The target was an SHSP domain-containing protein from fabids, and the binder was a nanobody, with each chain numbered sequentially.

Target: MELGWWESAAGNVGPIVGAMDIGESDDAYLFRVSLLGVSRDEKDFSCDIDPDGTVFIKGVTTTGENTVCKHSQIFRMQTRNLCPPGHFSITFQLPGPVDHQQFKGNFGIDGMLEGIVKKRLS

Starting nanobody: QVQLQESGGGLVQPGGSLRLSCAASGDISSIDTMGWYRQSPGKQRELVATINSDGLTHHVYSVKGRFTISRENAKNAWYLQMNSLKPEDTGVYYCHAELIDGTDSWGQGTQVTVSS

Co-folded model of the target and the binder:
Amino acid sequence: MELGWWESAAGNVGPIVGAMDIGESDDAYLFRVSLLGVSRDEKDFSCDIDPDGTVFIKGVTTTGENTVCKHSQIFRMQTRNLCPPGHFSITFQLPGPVDHQQFKGNFGIDGMLEGIVKKRLS
Amino acid sequence: QVQLQESGGGLVQPGGSLRLSCAASGDISSIDTMGWYRQSPGKQRELVATINSDGLTHHVYSVKGRFTISRENAKNAWYLQMNSLKPEDTGVYYCHAELIDGTDSWGQGTQVTVSS
Repeated sequence: MELGWWESAAGNVGPIVGAMDIGESDDAYLFRVSLLGVSRDEKDFSCDIDPDGTVFIKGVTTTGENTVCKHSQIFRMQTRNLCPPGHFSITFQLPGPVDHQQFKGNFGIDGMLEGIVKKRLS
Repeated sequence: QVQLQESGGGLVQPGGSLRLSCAASGDISSIDTMGWYRQSPGKQRELVATINSDGLTHHVYSVKGRFTISRENAKNAWYLQMNSLKPEDTGVYYCHAELIDGTDSWGQGTQVTVSS
């Protein structure tokens, strides 16, 4: 069982890792996923897509620590509303099947993962 | 502007493992995305996995969970760890670089053969 404070923050913005939007054009799907705090140089950061349109995102977050060392100071964090540190896994379904050969992904400095994948030609 | 050299291919039994390496030289800072592609006899070259400059990886469905692309920045080297190999994985594996300007570069390929 995970920490209950994630769920208890429903009236306040709680840890938002994996909040997402899905868009569709005539020949492609676009998805955007909020991944604030994800490590960029970690070999466990991936976005994979099955031909049926299932998207799998895995990575490691570094937010939510109890203490932060910055500018030679140690800060004891008074709140921990960001995603806890550690491995995460996110799975969601696109509206239909895809051509996994035609996927393009980008992960911005703002922590937004954006993916565009072509629909499968039949 | 970018030259790629693959190594690590070979003959392996089903269920075995191989690690492919790709060494890059030239204008490394211009690389946007590195990838591994493969070509089986009688088939078109297909994507296997990519890693972009932000560290985001992508693996196609047929290799997900078995293959892992990675980068070693200090050596300008990229790897494909291939586990639980199947006869269907047999083919020539190519390292590929897509540059920031949209052009690309290919290695010469390394043979991977999975058979009893």

All structures and effects on binding described here are a model's predictions, not measurements.

## Mutant 1: N52S

N52S in the binder's CDR2 gave no appreciable change in predicted binding. N52 had hydrogen-bonded to the backbone of target G105, whereas the shorter serine made no steady contact. That bond apparently contributed little, and the starting design remained the running best.

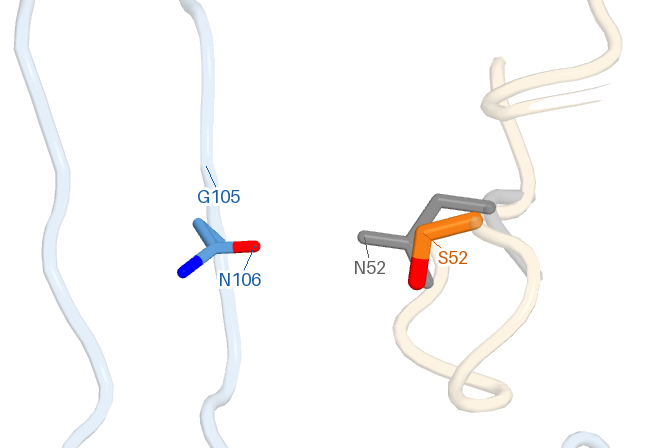
N52S beside target G105 and N106, with the old side chain gray, the new one orange and target residues blue. Only one of the repeated predictions is pictured each time, with dashes for its possible hydrogen bonds; the text follows the consensus of the predictions, so the two can differ.

## Mutant 2: D54E and L56S

Under D54E and L56S, both in CDR2, the predicted interface became far weaker. D54 had rested against target F107, and L56 against target F45, S46, C47, G105 and L113. The mutant had no reliable docked position and was dropped. Serine probably left that largely hydrophobic patch unfilled, although neither substitution was tested alone.

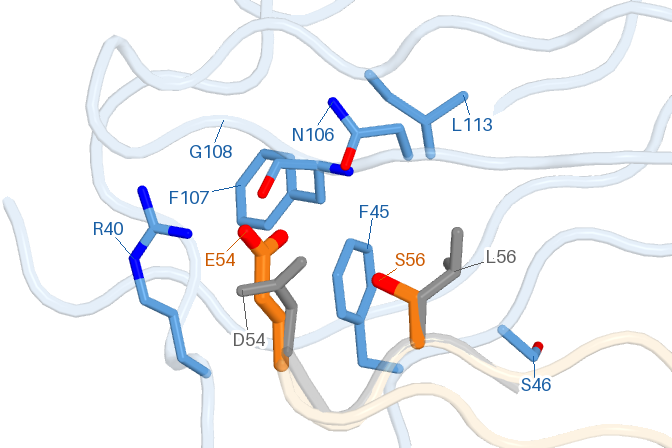
D54E and L56S, overlaid on the earlier pose, near target F45, F107 and L113.

## Mutant 3: L56E and H59F

L56E with H59F in CDR2 greatly decreased the binder's predicted affinity. The model could no longer place the binder convincingly, and the pair was discarded. Burying a charge against target F45 and L113 would be costly. H59 had bonded to target D48 through its own backbone, which phenylalanine could also do, so L56E was the likelier cause.

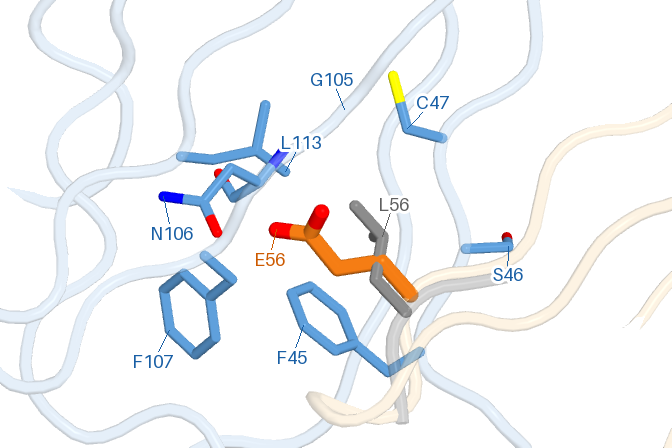
L56E, overlaid on the earlier pose, near target F45, C47 and L113.

## Mutant 4: D32G and H58N

According to the prediction, D32G in CDR1 and H58N in CDR2 made the binder far worse at holding the target. D32 had only grazed target K104, but H58 had hydrogen-bonded to the backbone of target C47 and leaned on F103. No dependable complex emerged, and both substitutions were set aside. Asparagine may have been too small to do both jobs, though glycine could also have loosened CDR1.

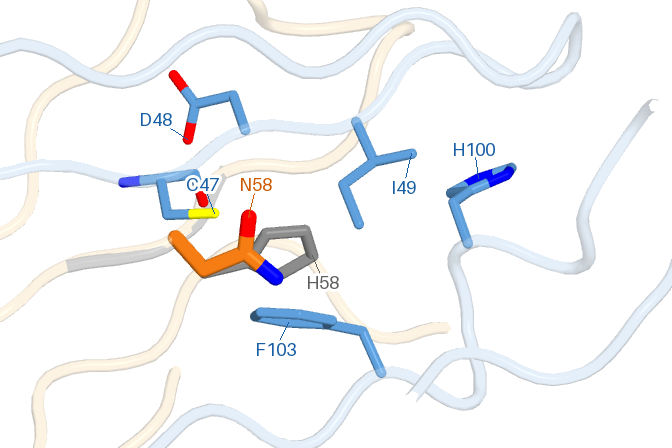
H58N, overlaid on the earlier pose, near target C47 and F103.

## Mutant 5: H58Y

The modelled interface after H58Y alone was far less stable. The binding arrangement became uncertain, so histidine stayed. Tyrosine offered a ring for target F103, but presumably could not replace the hydrogen bond from histidine's ring nitrogen to the C47 backbone.

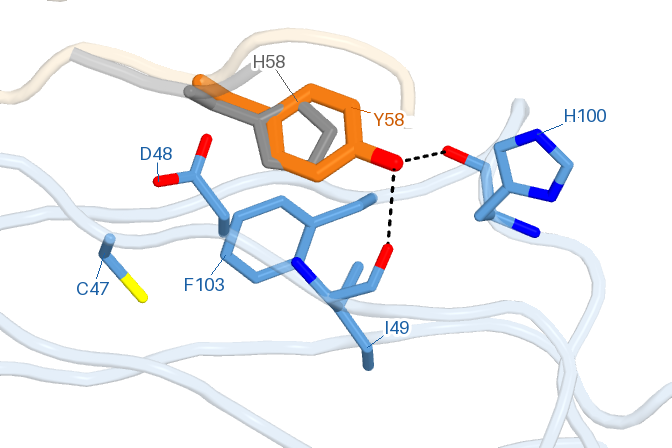
H58Y near target C47, I49 and F103.

## Mutant 6: L56F and H59K

L56F with H59K gave a far worse predicted binder. With no credible pose, the mutant was not kept. Phenylalanine preserved the hydrophobic character of L56 but may have crowded the site between target F45 and L113. The effect of lysine, at the position that bonded to target D48, could not be separated out.

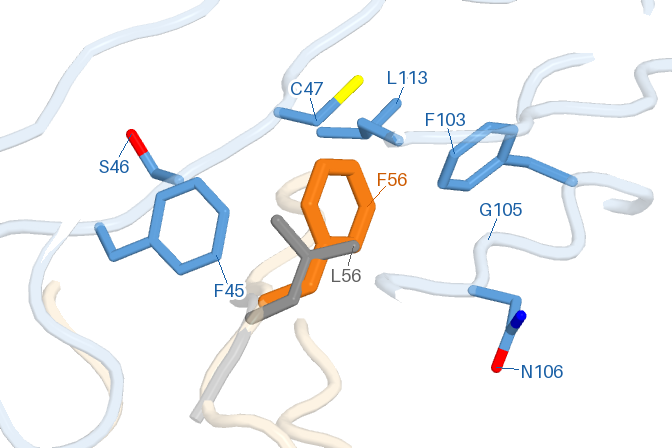
L56F, overlaid on the earlier pose, near target F45, F103 and L113.

## Mutant 7: H58F and T103I

Under H58F and the CDR3 substitution T103I, the computed interface became far weaker. The binder had no settled placement, and the starting design stayed the running best. Binder T103 had made no lasting target contact. Suspicion therefore fell on F58, whose ring could not hydrogen-bond to target C47.

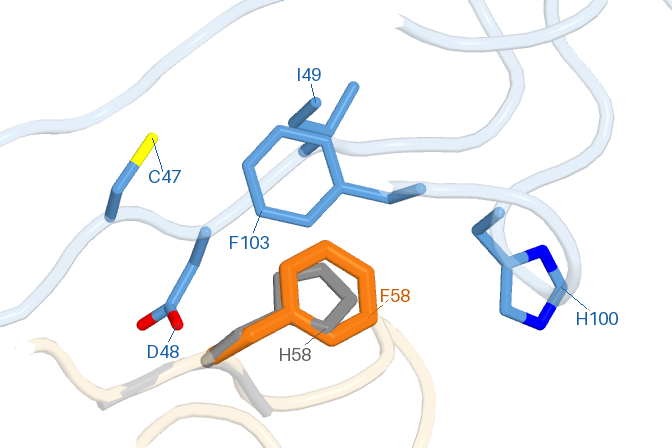
H58F, overlaid on the earlier pose, near target C47 and F103.

## Mutant 8: T57Q

Within the binder's CDR2, T57Q increased predicted affinity. T57 had paired backbone to backbone with F45 and C47 on a target strand, made a further hydrogen bond to the F45 backbone, and touched S46. Glutamine kept the pairing, packed against F45 and S46, and exchanged the extra bond for one to the backbone of K43 in the adjoining target loop. Its longer reach plausibly explained the gain, and this mutant became the running best.

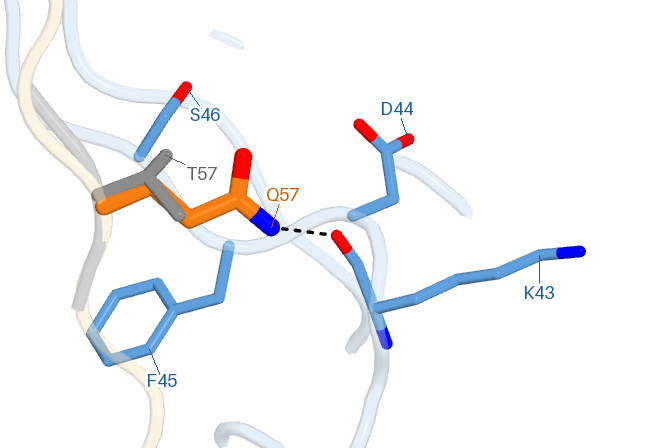
T57Q beside target K43, F45 and S46.

## Mutant 9: L56I and Q57T

L56I with Q57T was predicted to make the binder far worse at holding the target. The mutant could not be docked reliably and was dropped. Q57T gave up the bond to target K43, but only restored the threonine of the starting design, which had docked. That implicated isoleucine, whose branch next to the backbone may have fitted poorly against target F45 and L113.

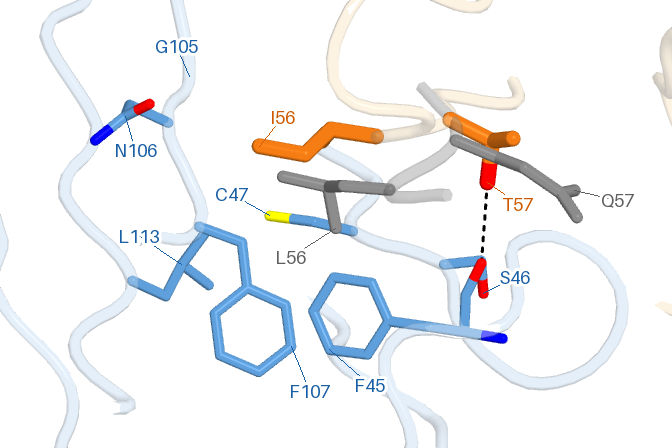
L56I and Q57T, overlaid on the earlier pose, near target F45, S46 and L113.

## Mutant 10: L56M and Q57N

After L56M and Q57N, the modelled interface was far less stable. No trustworthy pose remained, and neither substitution was retained. Methionine might not have matched leucine's compact fit against target F45 and L113, while asparagine, one carbon shorter than glutamine, might not have reached K43.

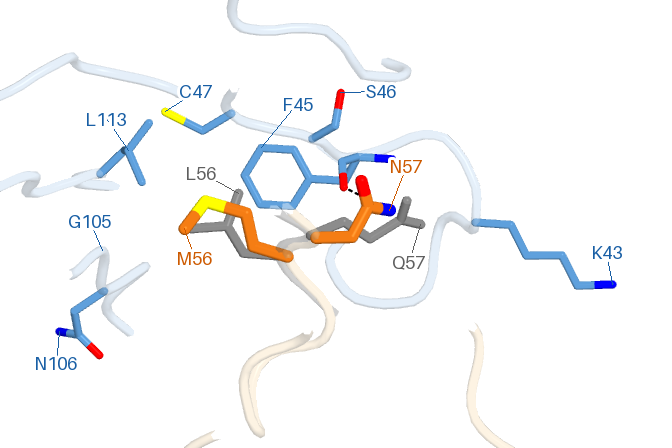
L56M and Q57N, overlaid on the earlier pose, near target K43, F45 and L113.

## Mutant 11: L56F

L56F on its own gave a far worse binder in the prediction. Leucine's contacts with target F45, S46, G105 and L113 gave way to an undefined pose, so L56 stayed. This single substitution suggested that the site selected for size and shape as well as hydrophobicity.

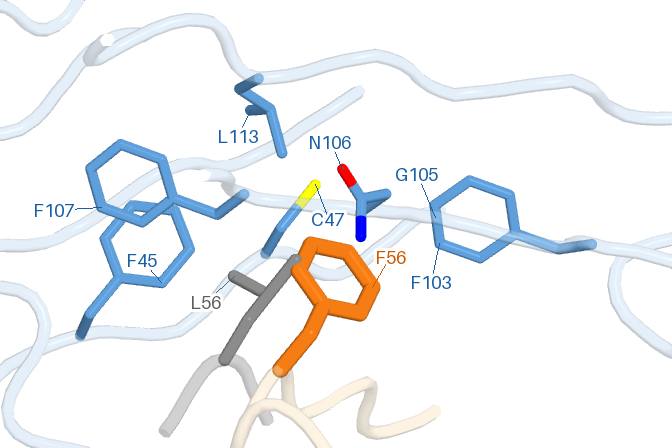
L56F near target F45, G105 and L113.

## Mutant 12: H58K

Under H58K, the interface was expected to become far weaker. The model found no convincing complex, and the substitution was rejected. Lysine can donate hydrogen bonds, but its flexible, charged chain was probably a poor replacement for a compact ring held between target C47 and F103.

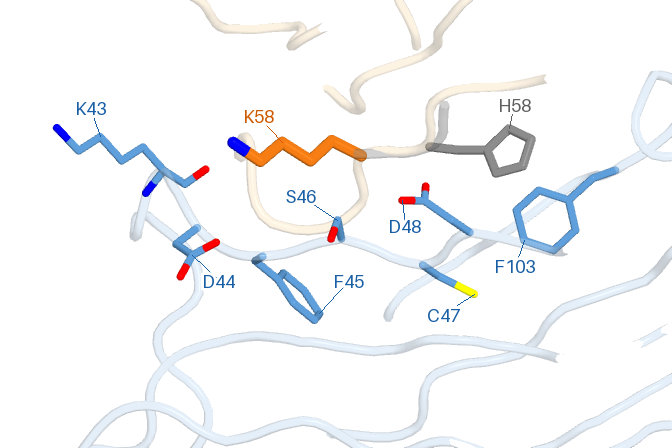
H58K, overlaid on the earlier pose, near target C47, D48 and F103.

## Mutant 13: D54Y and D101E

D54Y in CDR2, together with D101E in CDR3, increased the binder's computed affinity. In the running best, D54 had only brushed target R40, F45 and F107. Tyrosine lay against R40, F107, G108 and I109, a surface suited to a broad ring. Binder N52 also gained a hydrogen bond to the F107 backbone, and L56 a contact with target N106.

Position 101 had no steady target contact before or after, so tyrosine was the likelier contributor, although it was not tested alone. Both substitutions entered the running best.

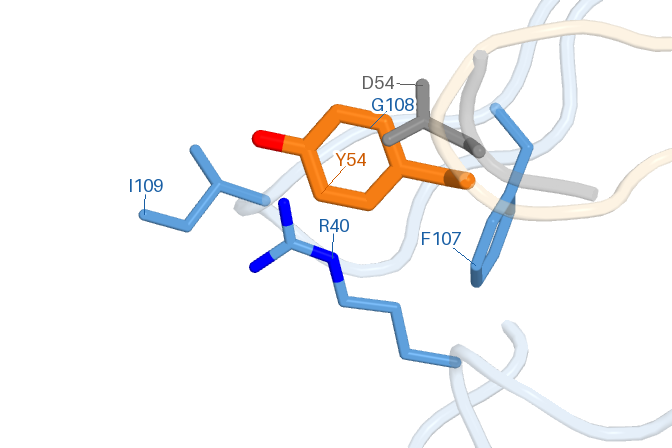
D54Y among target R40, F107, G108 and I109.

## Mutant 14: D32R

According to the prediction, D32R in CDR1 made the binder worse at holding the target. Neither side chain touched the target consistently, so the contacts did not explain the loss. The running best was unchanged.

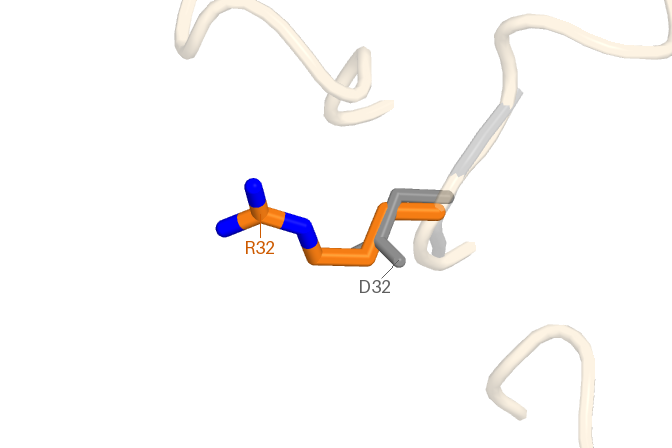
D32R, with no target residue close enough to be drawn.

## Mutant 15: Y54R

The predicted interface after Y54R was far less stable. Arginine still touched target I109, but lost tyrosine's packing on R40, F107 and G108 and put a positive charge near target R40. Binder N52 also lost its bond to the F107 backbone. Repulsion and lost packing probably both mattered, and Y54 was retained.

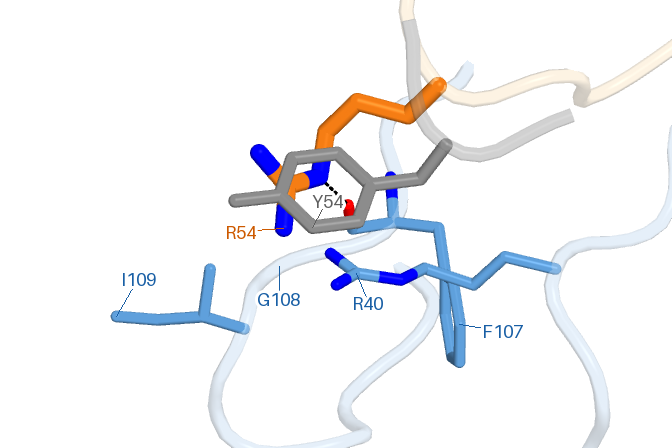
Y54R near target R40, F107 and I109.

## Mutant 16: D32R and N52D

D32R with N52D gave a better predicted binder. R32 again made no steady target contact. N52 had hydrogen-bonded to target N106 and the F107 backbone, and aspartate kept only the latter bond. Nearby, binder Y54 left target G108 and engaged the neighboring loop, bonding to the V38 backbone, packing on S39 and pairing backbone to backbone with D41.

Because D32R alone had been unfavorable, the gain pointed to N52D, at least in the presence of R32, perhaps through a reseating of CDR2. The running best took both substitutions.

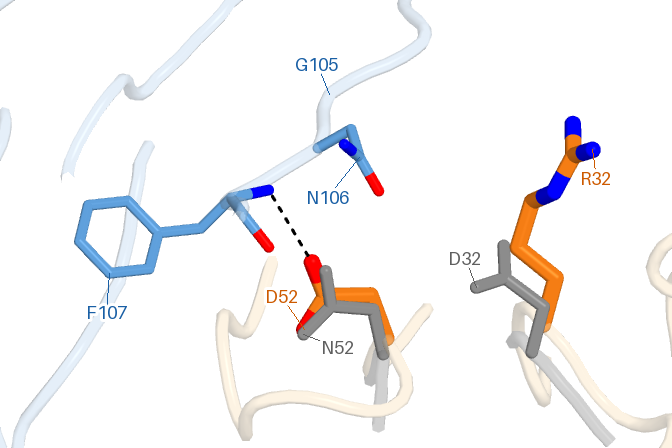
N52D and D32R, with target G105, N106 and F107.

## Mutant 17: H58Y

Under H58Y, this time on the new running best, the predicted interface became weaker. Unlike in mutant 5, the binder kept a defined pose. Tyrosine packed on target D48, I49 and F103 and hydrogen-bonded to the H100 backbone, while binder Y54 and V60 gained contacts with target G108 and Q101, respectively. However, the bond from position 58 to target C47 disappeared, as did the one from binder H59 to D48. The added contacts apparently did not make up for those along the strand, and histidine stayed.

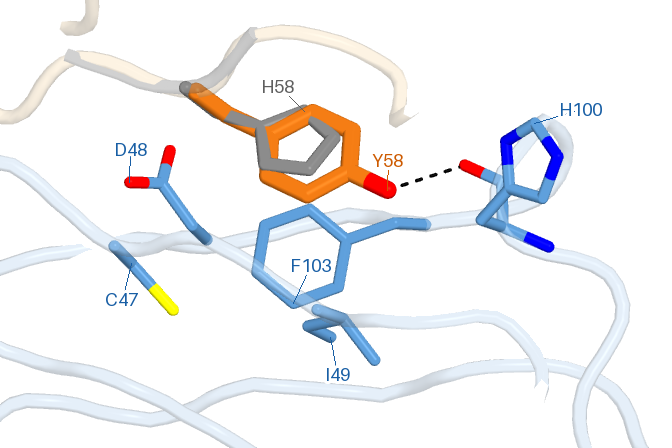
H58Y among target C47, D48, I49, H100 and F103.

## What the predictions favored

The best design overall was mutant 16, carrying D32R, N52D, D54Y, T57Q and D101E. It had a confidently modelled interface and was predicted to bind far better than the starting nanobody.

Final nanobody: QVQLQESGGGLVQPGGSLRLSCAASGDISSIRTMGWYRQSPGKQRELVATIDSYGLQHHVYSVKGRFTISRENAKNAWYLQMNSLKPEDTGVYYCHAELIEGTDSWGQGTQVTVSS

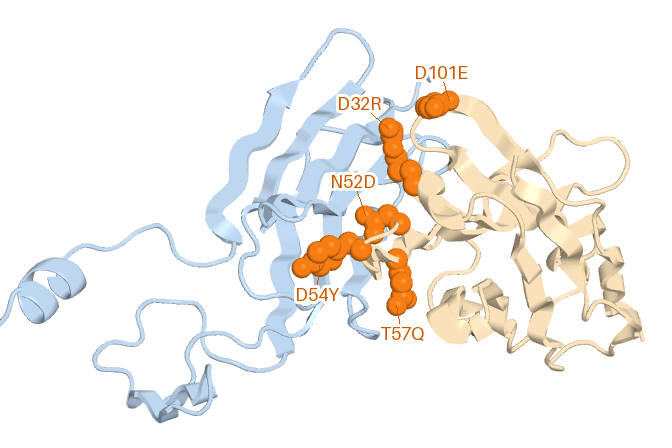
The whole final complex, with the target pale blue, the binder pale orange and side chains that differ from the start as orange spheres.

The predictions favored a CDR2 running along target strand F45 to D48, held by hydrogen bonds from binder positions 57 to 59. Leucine at 56 suited the hydrophobic patch around target F45, F107 and L113, and histidine at 58 combined a bond to C47 with packing on F103. Every mutant that replaced either residue fared worse, even with similar side chains.

The gains came beside this core. They favored a long polar glutamine at 57 to reach target K43, an aromatic tyrosine at 54 against R40 and F107, and aspartate at 52 bonding to the F107 backbone. Around these, binder K64, R71 and E98 formed salt bridges with target D50, D41 and K104, respectively, though none was varied. There was no evidence that R32 or E101 helped in itself.

Against this target, the predictions argued for keeping L56 and H58, avoiding positive charge at 54, and not trading hydrogen bonds along the strand for extra bulk.